Designing a minibinder for a Streptomyces S1 motif protein

A protein surface that mixes oily and charged side chains poses a chemical problem. Covering the oily groups releases water and usually helps, but covering a charge is costly unless the binder supplies a polar partner. The target here, an S1 motif domain-containing protein from Streptomyces, has such a surface, with aromatic rings and small hydrophobic residues set among arginines and acids.

The target sequence is: MTFSDHQELDVTVVAVAPVGARVEVGGVAGFIDQVMHASWWDESVAPPRIGDEIHVVVLDADREPPRMSALQRDIEIAQRLRGTRSV

The starting binder, a helical protein of 92 residues, is: NEEEEEKREAKEDEKILREWFSDEDDIQYLLKAGKIVREFERTRKKLKKSKSKGKRKKYRKKMRKLFRKAMKLGYGFYLEGEEFEEFMKDYQ

Predicted structure:
């Protein structure tokens, strides 16, 4: 399974730590940095828990594991970038 | 004490990062960023509990310093400078 930068997908949290969350989709790992989830910015948002399904966007598909963001800002940026490419 | 807790936290983070990542440059980068983020969080919590104008001003100054340090590392909390200042409005 191969990801592309700006790709949106749903992933499952498989491990959590202070640095962030390790996620998986189709047997492929990903990483969400602690600051790439709303819970770091907003205390009313629950932190990720093992088994959670999270909508994310790929920030850097070439890293191992790929880097992802669950921030709405980053999702919206990726949507705009993909839209401009459709021309 | 704080110095001993910071060493434990860094050691715990390194263990996890070496399990999740294989690239040494990534591991070292994320370790450095993690220390800055933890200190930022600690300072943010102290600010939220403080009613002293002098202490709140001190903590805001420290948060800005830590943000600039993260920017020099290339980590920036994934914010632009204007976005960071908008975030800081909640801590006046």
């Amino acid at each position: 399974m191969t990801f592309s930068d700006h790709q949106e997908l749903d992933v499952t949290v498989v491990a959590v730590a202070p640095v962030g969350a390790r996620v998986e989709v189709g047997g492929v790992a990903g990483f969400i940095d602690q600051v790439m989830h709303a819970s770091w910015w907003d205390e009313s948002v629950a932190p990720p828990r093992i088994g959670d399904e999270i909508h994310v966007v790929v920030l850097d598909a070439d890293r191992e594991p790929p880097r992802m963001s669950a921030l709405q800002r980053d999702i919206e940026i990726a949507q705009r970038l993909r839209g401009t490419r459709s021309v | 004490n704080e110095e001993e807790e910071e060493k434990r936290e860094a050691k715990e983070d390194e263990k996890i990062l070496r399990e999740w990542f294989s690239d040494e440059d990534d591991i070292q980068y994320l370790l450095k960023a993690g220390k800055i983020v933890r200190e930022f969080e600690r300072t943010r919590k102290k600010l939220k509990k403080s009613k002293s104008k002098g202490k709140r001003k001190k903590y805001r100054k420290k948060m800005r310093k830590l943000f600039r340090k993260a920017m020099k590392l290339g980590y920036g909390f994934y914010l632009e400078g204007e976005e960071f200042e908008e975030f800081m409005k909640d801590y006046q």

All structures and outcomes here are computed predictions, and none has been measured in an experiment. Each variant is made from, and compared with, the best design so far, called the working design. Mutations are always in the binder.

What happens when L30N puts a polar amide in the binder's second helix?

Result: The mutation is predicted to diminish binding greatly. L30 only grazes the target's D33, whereas N30 hydrogen bonds to the target's R67. That arginine loses its salt bridge with binder D26 and its contact with binder F21, so the new bond may come at the expense of existing interactions. L30 stays.

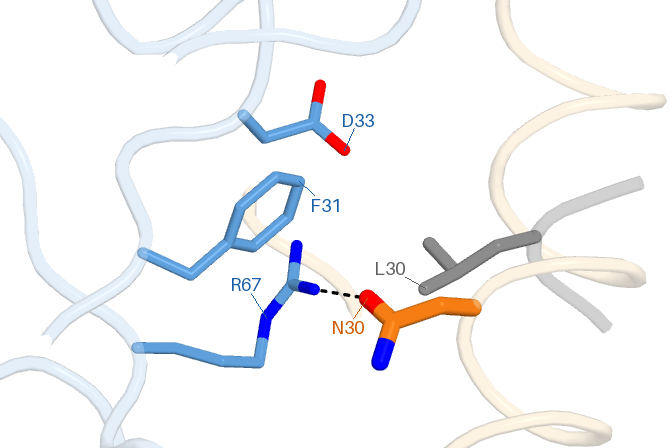
L30N near target F31, D33 and R67, with the old side chain gray, the new one orange and target residues blue. The close-ups each come from a single predicted structure, whose polar contacts are dashed; the discussion ignores those that don't recur across predictions.

How does D13E, a longer acid in the first helix, fare?

Result: Predicted binding is about the same. Either side chain rests against the target's V19, so the extra methylene seems to add little. The working design keeps D13.

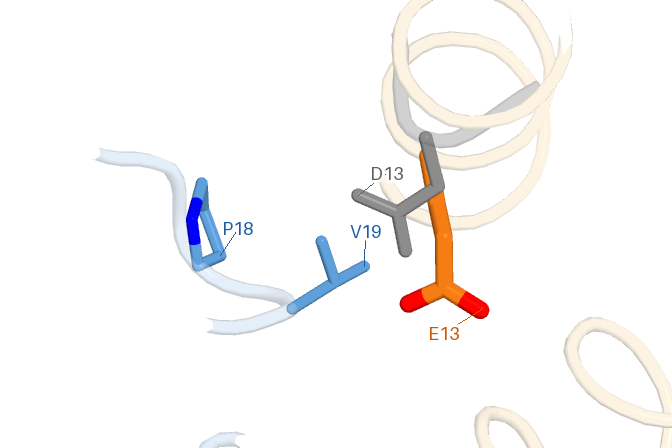
D13E beside target P18 and V19.

What does R38K, an exchange of positive side chains in the second helix, do?

Result: Predicted binding is weaker, and R38 is retained. The arginine brushes the target's P18, while lysine finds no lasting partner. So faint a contact does not readily explain the loss.

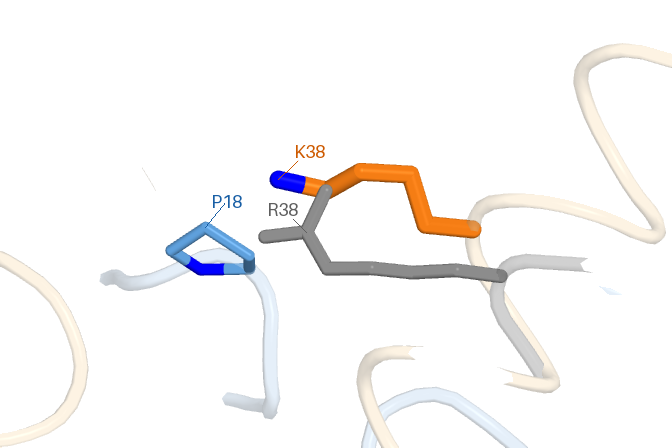
R38K near target P18.

What if the second helix takes both L30W and E41V?

Result: The pair is computed to be strongly unfavorable and is dropped. W30 reaches further than leucine, lying against target F31, D33 and R67, and that arginine again parts from binder F21 and D26. Meanwhile, V41 gives up glutamate's hydrogen bond and most of its contact with target W40. Either mutation could be responsible.

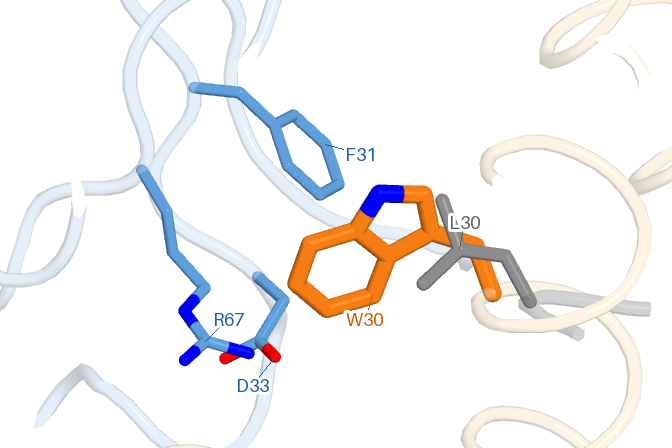
L30W among target F31, D33 and R67.

How do F21L, in the loop after the first helix, and D26T, in the second helix, work together?

Result: Predicted binding hardly changes. L21 keeps phenylalanine's contacts with target F31 and P65 but not R67, and T26 cannot make aspartate's salt bridges to target R63 and R67. New hydrogen bonds between binder S22 and target E64 may compensate. Neither mutation is kept, but the variant suggests that lost R67 contacts alone do not explain the results at position 30.

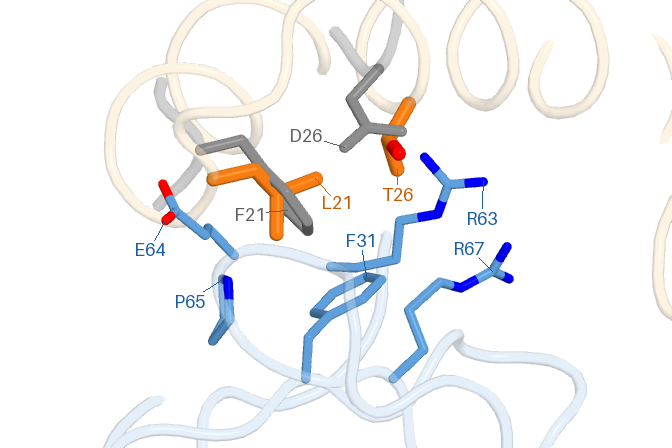
F21L and D26T with target F31, R63, E64, P65 and R67.

What comes of pairing W20F in the first helix with R44W in the second?

Result: This variant is predicted to destabilize the complex severely and is set aside. Binder W20 spreads over a target patch that includes A15, A17, R22 and F31, and the smaller F20 stays there but loses V16, G20 and A21. W44 lies against target W40 and W41, while the hydrogen bonds from binder R44 and E41 to W40 disappear. The two effects cannot be separated.

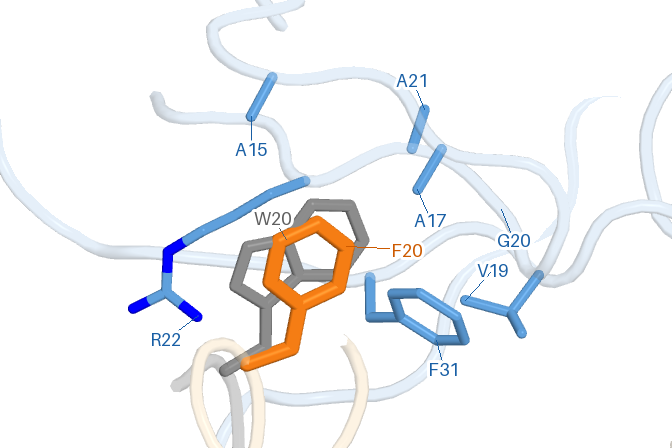
W20F against target A15, A17, V19, G20, A21, R22 and F31.

Does it matter if F87Y adds a hydroxyl to a ring in the fourth helix?

Result: The mutation is predicted to boost binding, and it enters the working design. Both rings sit against the target's W41, and binder R44 now also rests on target W40. The hydroxyl makes no evident hydrogen bond to the target in this structure, so the contacts explain the gain only in part.

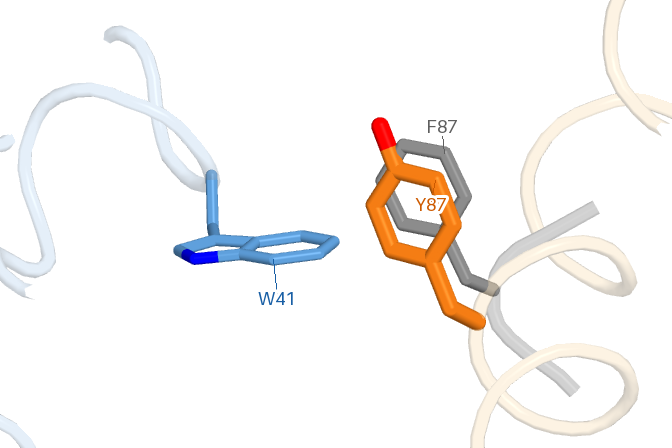
F87Y beside target W41.

What follows when F67K puts a charge in the third helix?

Result: The change is computed to be roughly neutral and is not adopted. F67 has no consistent target contact, but K67 lies against target W41, as lysines often do with aromatic rings. The binder repositions, gaining a hydrogen bond from its Y29 to target D33 while its W20 loses a backbone hydrogen bond to target R22. Gains and losses may cancel.

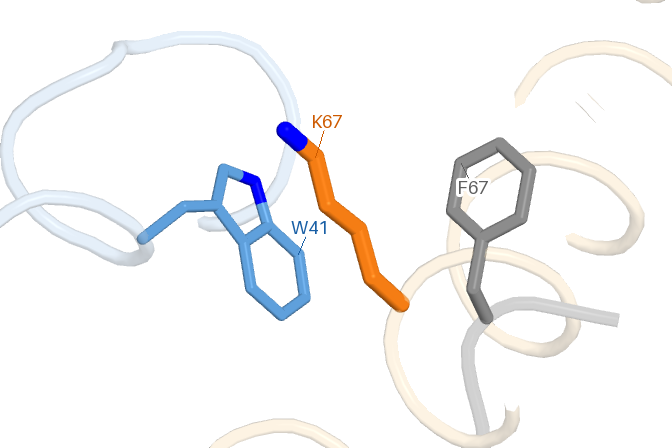
F67K near target W41, with the old binder overlaid on the new pose.

How does the binder respond to W20G in the first helix with F77V in the third?

Result: Predicted binding is far weaker, so both aromatics stay. Glycine has no side chain to cover the target patch around A17 and F31, and V77 loses phenylalanine's contacts with target V35 and W41. The binder also moves on the target. Lost hydrophobic burial is a likely cause, though each mutation's share is unknown.

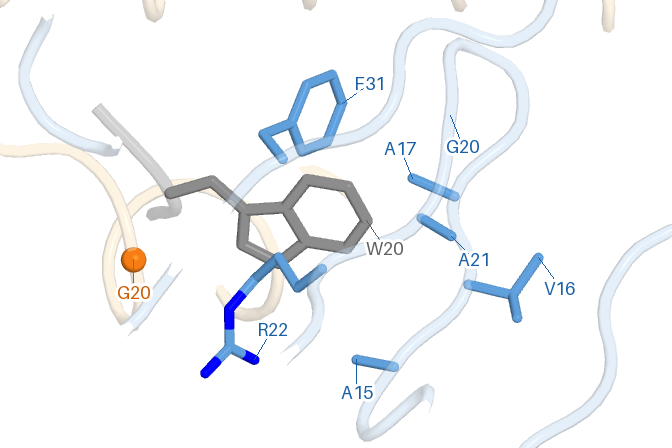
W20G with target A15, V16, A17, G20, A21, R22 and F31.

What about L17M, a more flexible side chain in the first helix?

Result: The predicted stability of the complex is essentially unchanged. Methionine covers target V19 as leucine does, and a salt bridge from binder D23 to target R63 disappears at little apparent cost. L17 remains.

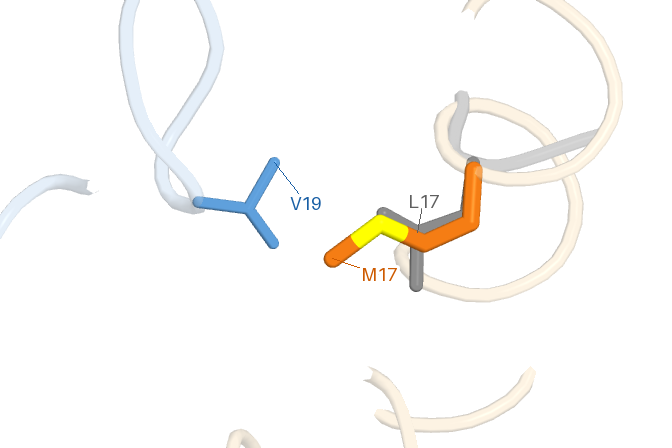
L17M beside target V19.

What is the effect of F40V in the second helix?

Result: It is predicted to destabilize the complex greatly, and F40 is kept. Valine still meets the target's W40, but the binder settles differently and its Y75 loses a hydrogen bond to target D33. A large ring here may help set how the helix sits against the target.

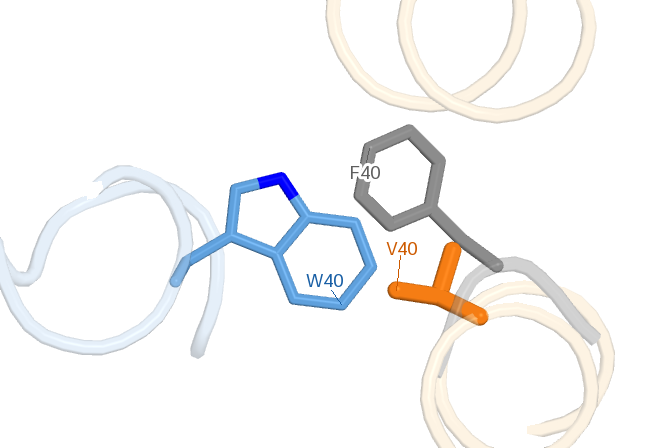
F40V near target W40, with the old binder overlaid on the new pose.

What happens when I16T, in the first helix, is combined with F67K?

Result: Together they are predicted to stabilize the complex, and both join the working design. I16 rests on target A17, whereas T16 only skims A17 and V19. K67 again meets target W41, and the binder shifts, bringing its Y29 to target D33 and its L30 to target F31. Since F67K alone is neutral, I16T appears to make the difference, at least alongside K67. Perhaps the smaller residue suits the shifted arrangement, though its own contacts do not show why.

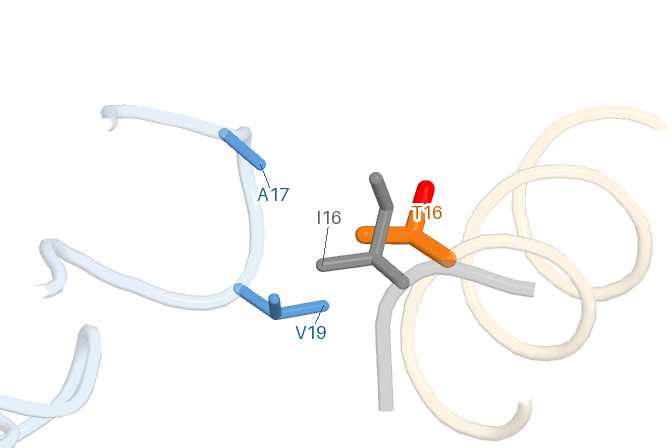
I16T beside target A17 and V19.

How does F40Y fare in the second helix?

Result: Predicted binding holds about level, and the working design keeps F40. In the new arrangement this ring lies against target W41. Tyrosine preserves that contact and adds a hydrogen bond to the W41 backbone. Taken with F40V, this suggests that the ring matters more than the added bond.

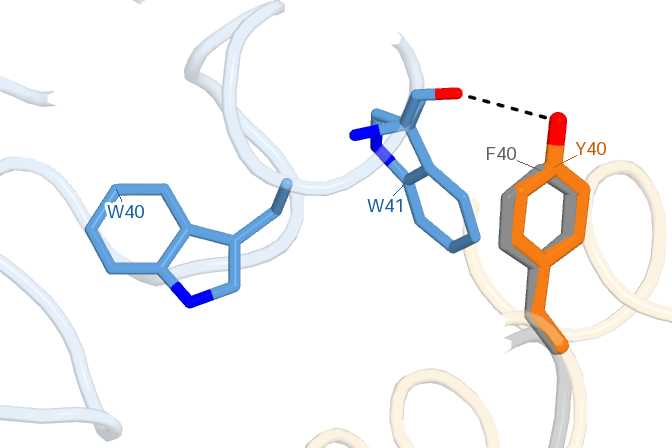
F40Y with target W40 and W41.

What does Y75W, a larger ring in the third helix, do?

Result: The mutation is computed to be unfavorable, so Y75 stays. Tryptophan keeps tyrosine's contact with target M36 and its hydrogen bond to D74, and also reaches L71. Elsewhere, however, binder Y87 loses its hydrogen bond to target H6, and binder D90 its salt bridge with target R73. Fitting the bulkier ring may disturb the binder's C-terminal end.

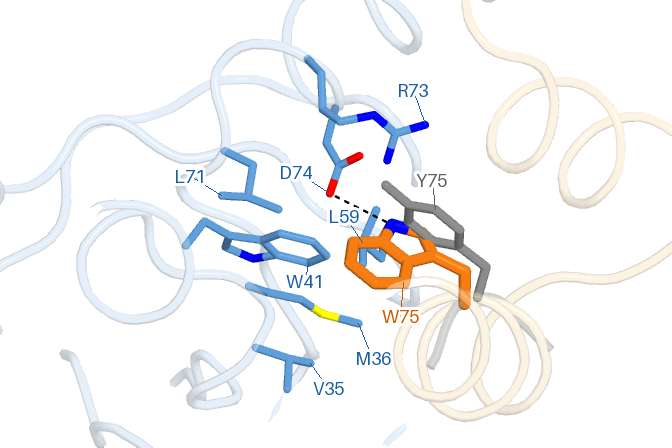
Y75W among target V35, M36, W41, L59, L71, R73 and D74.

What if neighbors in the third helix change together, as G74H and Y75Q?

Result: The pair is predicted to diminish binding sharply and is discarded. Where G74 scarcely reaches target M36, histidine presses against D33, V35 and M36. Q75 loses tyrosine's hold on target M36 and D74, and binder Y29 and L30 no longer lie against target D33. Crowding at 74, the missing ring at 75, or both could be to blame.

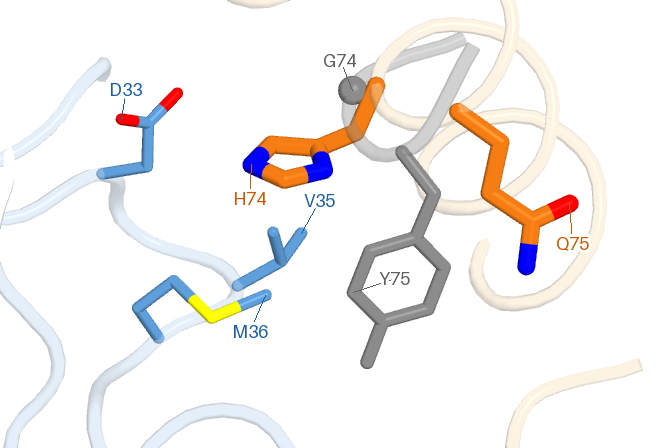
G74H and Y75Q near target D33, V35 and M36, with the old binder overlaid on the new pose.

How does G74A, which adds a methyl group to the third helix, compare?

Result: Predicted binding is much the same, and G74 is retained. A74 and nearby binder A70 both gain contact with target V35. There seems to be room for a methyl, but no clear reward for it.

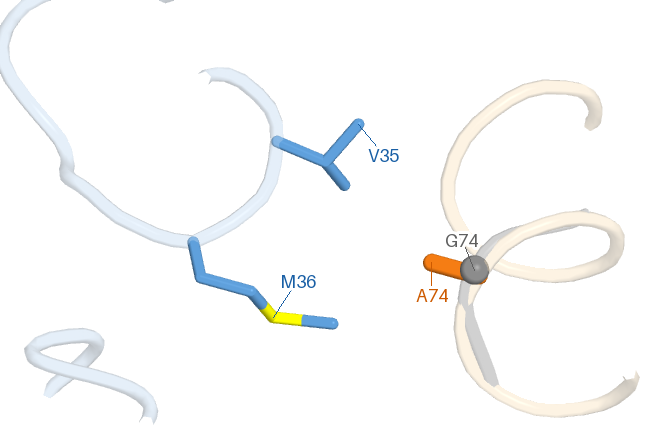
G74A beside target V35 and M36.

The best design overall carries I16T, F67K and F87Y. Its predicted binding is far stronger than that of the starting binder, and its interface is modelled with confidence.

Its sequence is: NEEEEEKREAKEDEKTLREWFSDEDDIQYLLKAGKIVREFERTRKKLKKSKSKGKRKKYRKKMRKLKRKAMKLGYGFYLEGEEFEEYMKDYQ

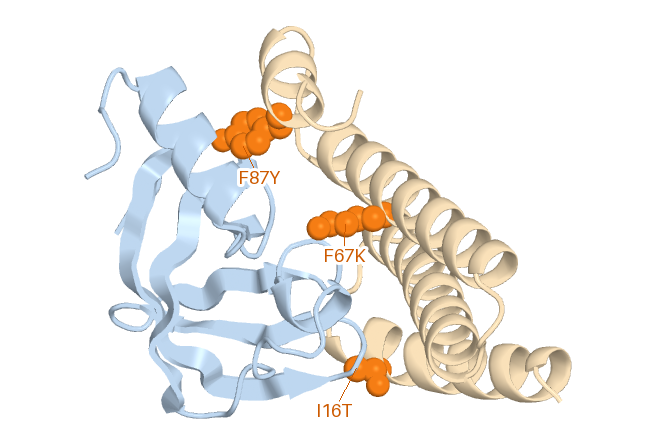
The whole final complex, with the target pale blue, the binder pale orange and the side chains of I16T, F67K and F87Y as orange spheres.

The predictions favor a binder that covers this target's hydrophobic patches with aromatic rings. Binder W20 spans target A15, A17 and F31, although the evidence for keeping it comes from double mutations. Position 40 suits phenylalanine or tyrosine against target W41. Tyrosine is favored at 75, where it meets target M36 and D74, and at 87, where it ends up among target L59, I77 and L81 with a hydrogen bond to H6. Binder Y78 also sits broadly in the interface, but is untested.

Around these rings, the predictions favor leucine at binder position 30, leucine or methionine at 17, arginine at 38, glycine or alanine at 74, and threonine at 16 together with lysine at 67. Complementary charges line the modelled interface, with binder D26 facing target R63 and R67, binder R44 and K48 facing target E43, and binder D90 facing target R73. The predictions argue against shrinking the rings at 20 and 40, enlarging the one at 75, or placing asparagine at 30. They also caution against judging a mutation by its new contacts alone, since a local gain can come with losses elsewhere in the interface.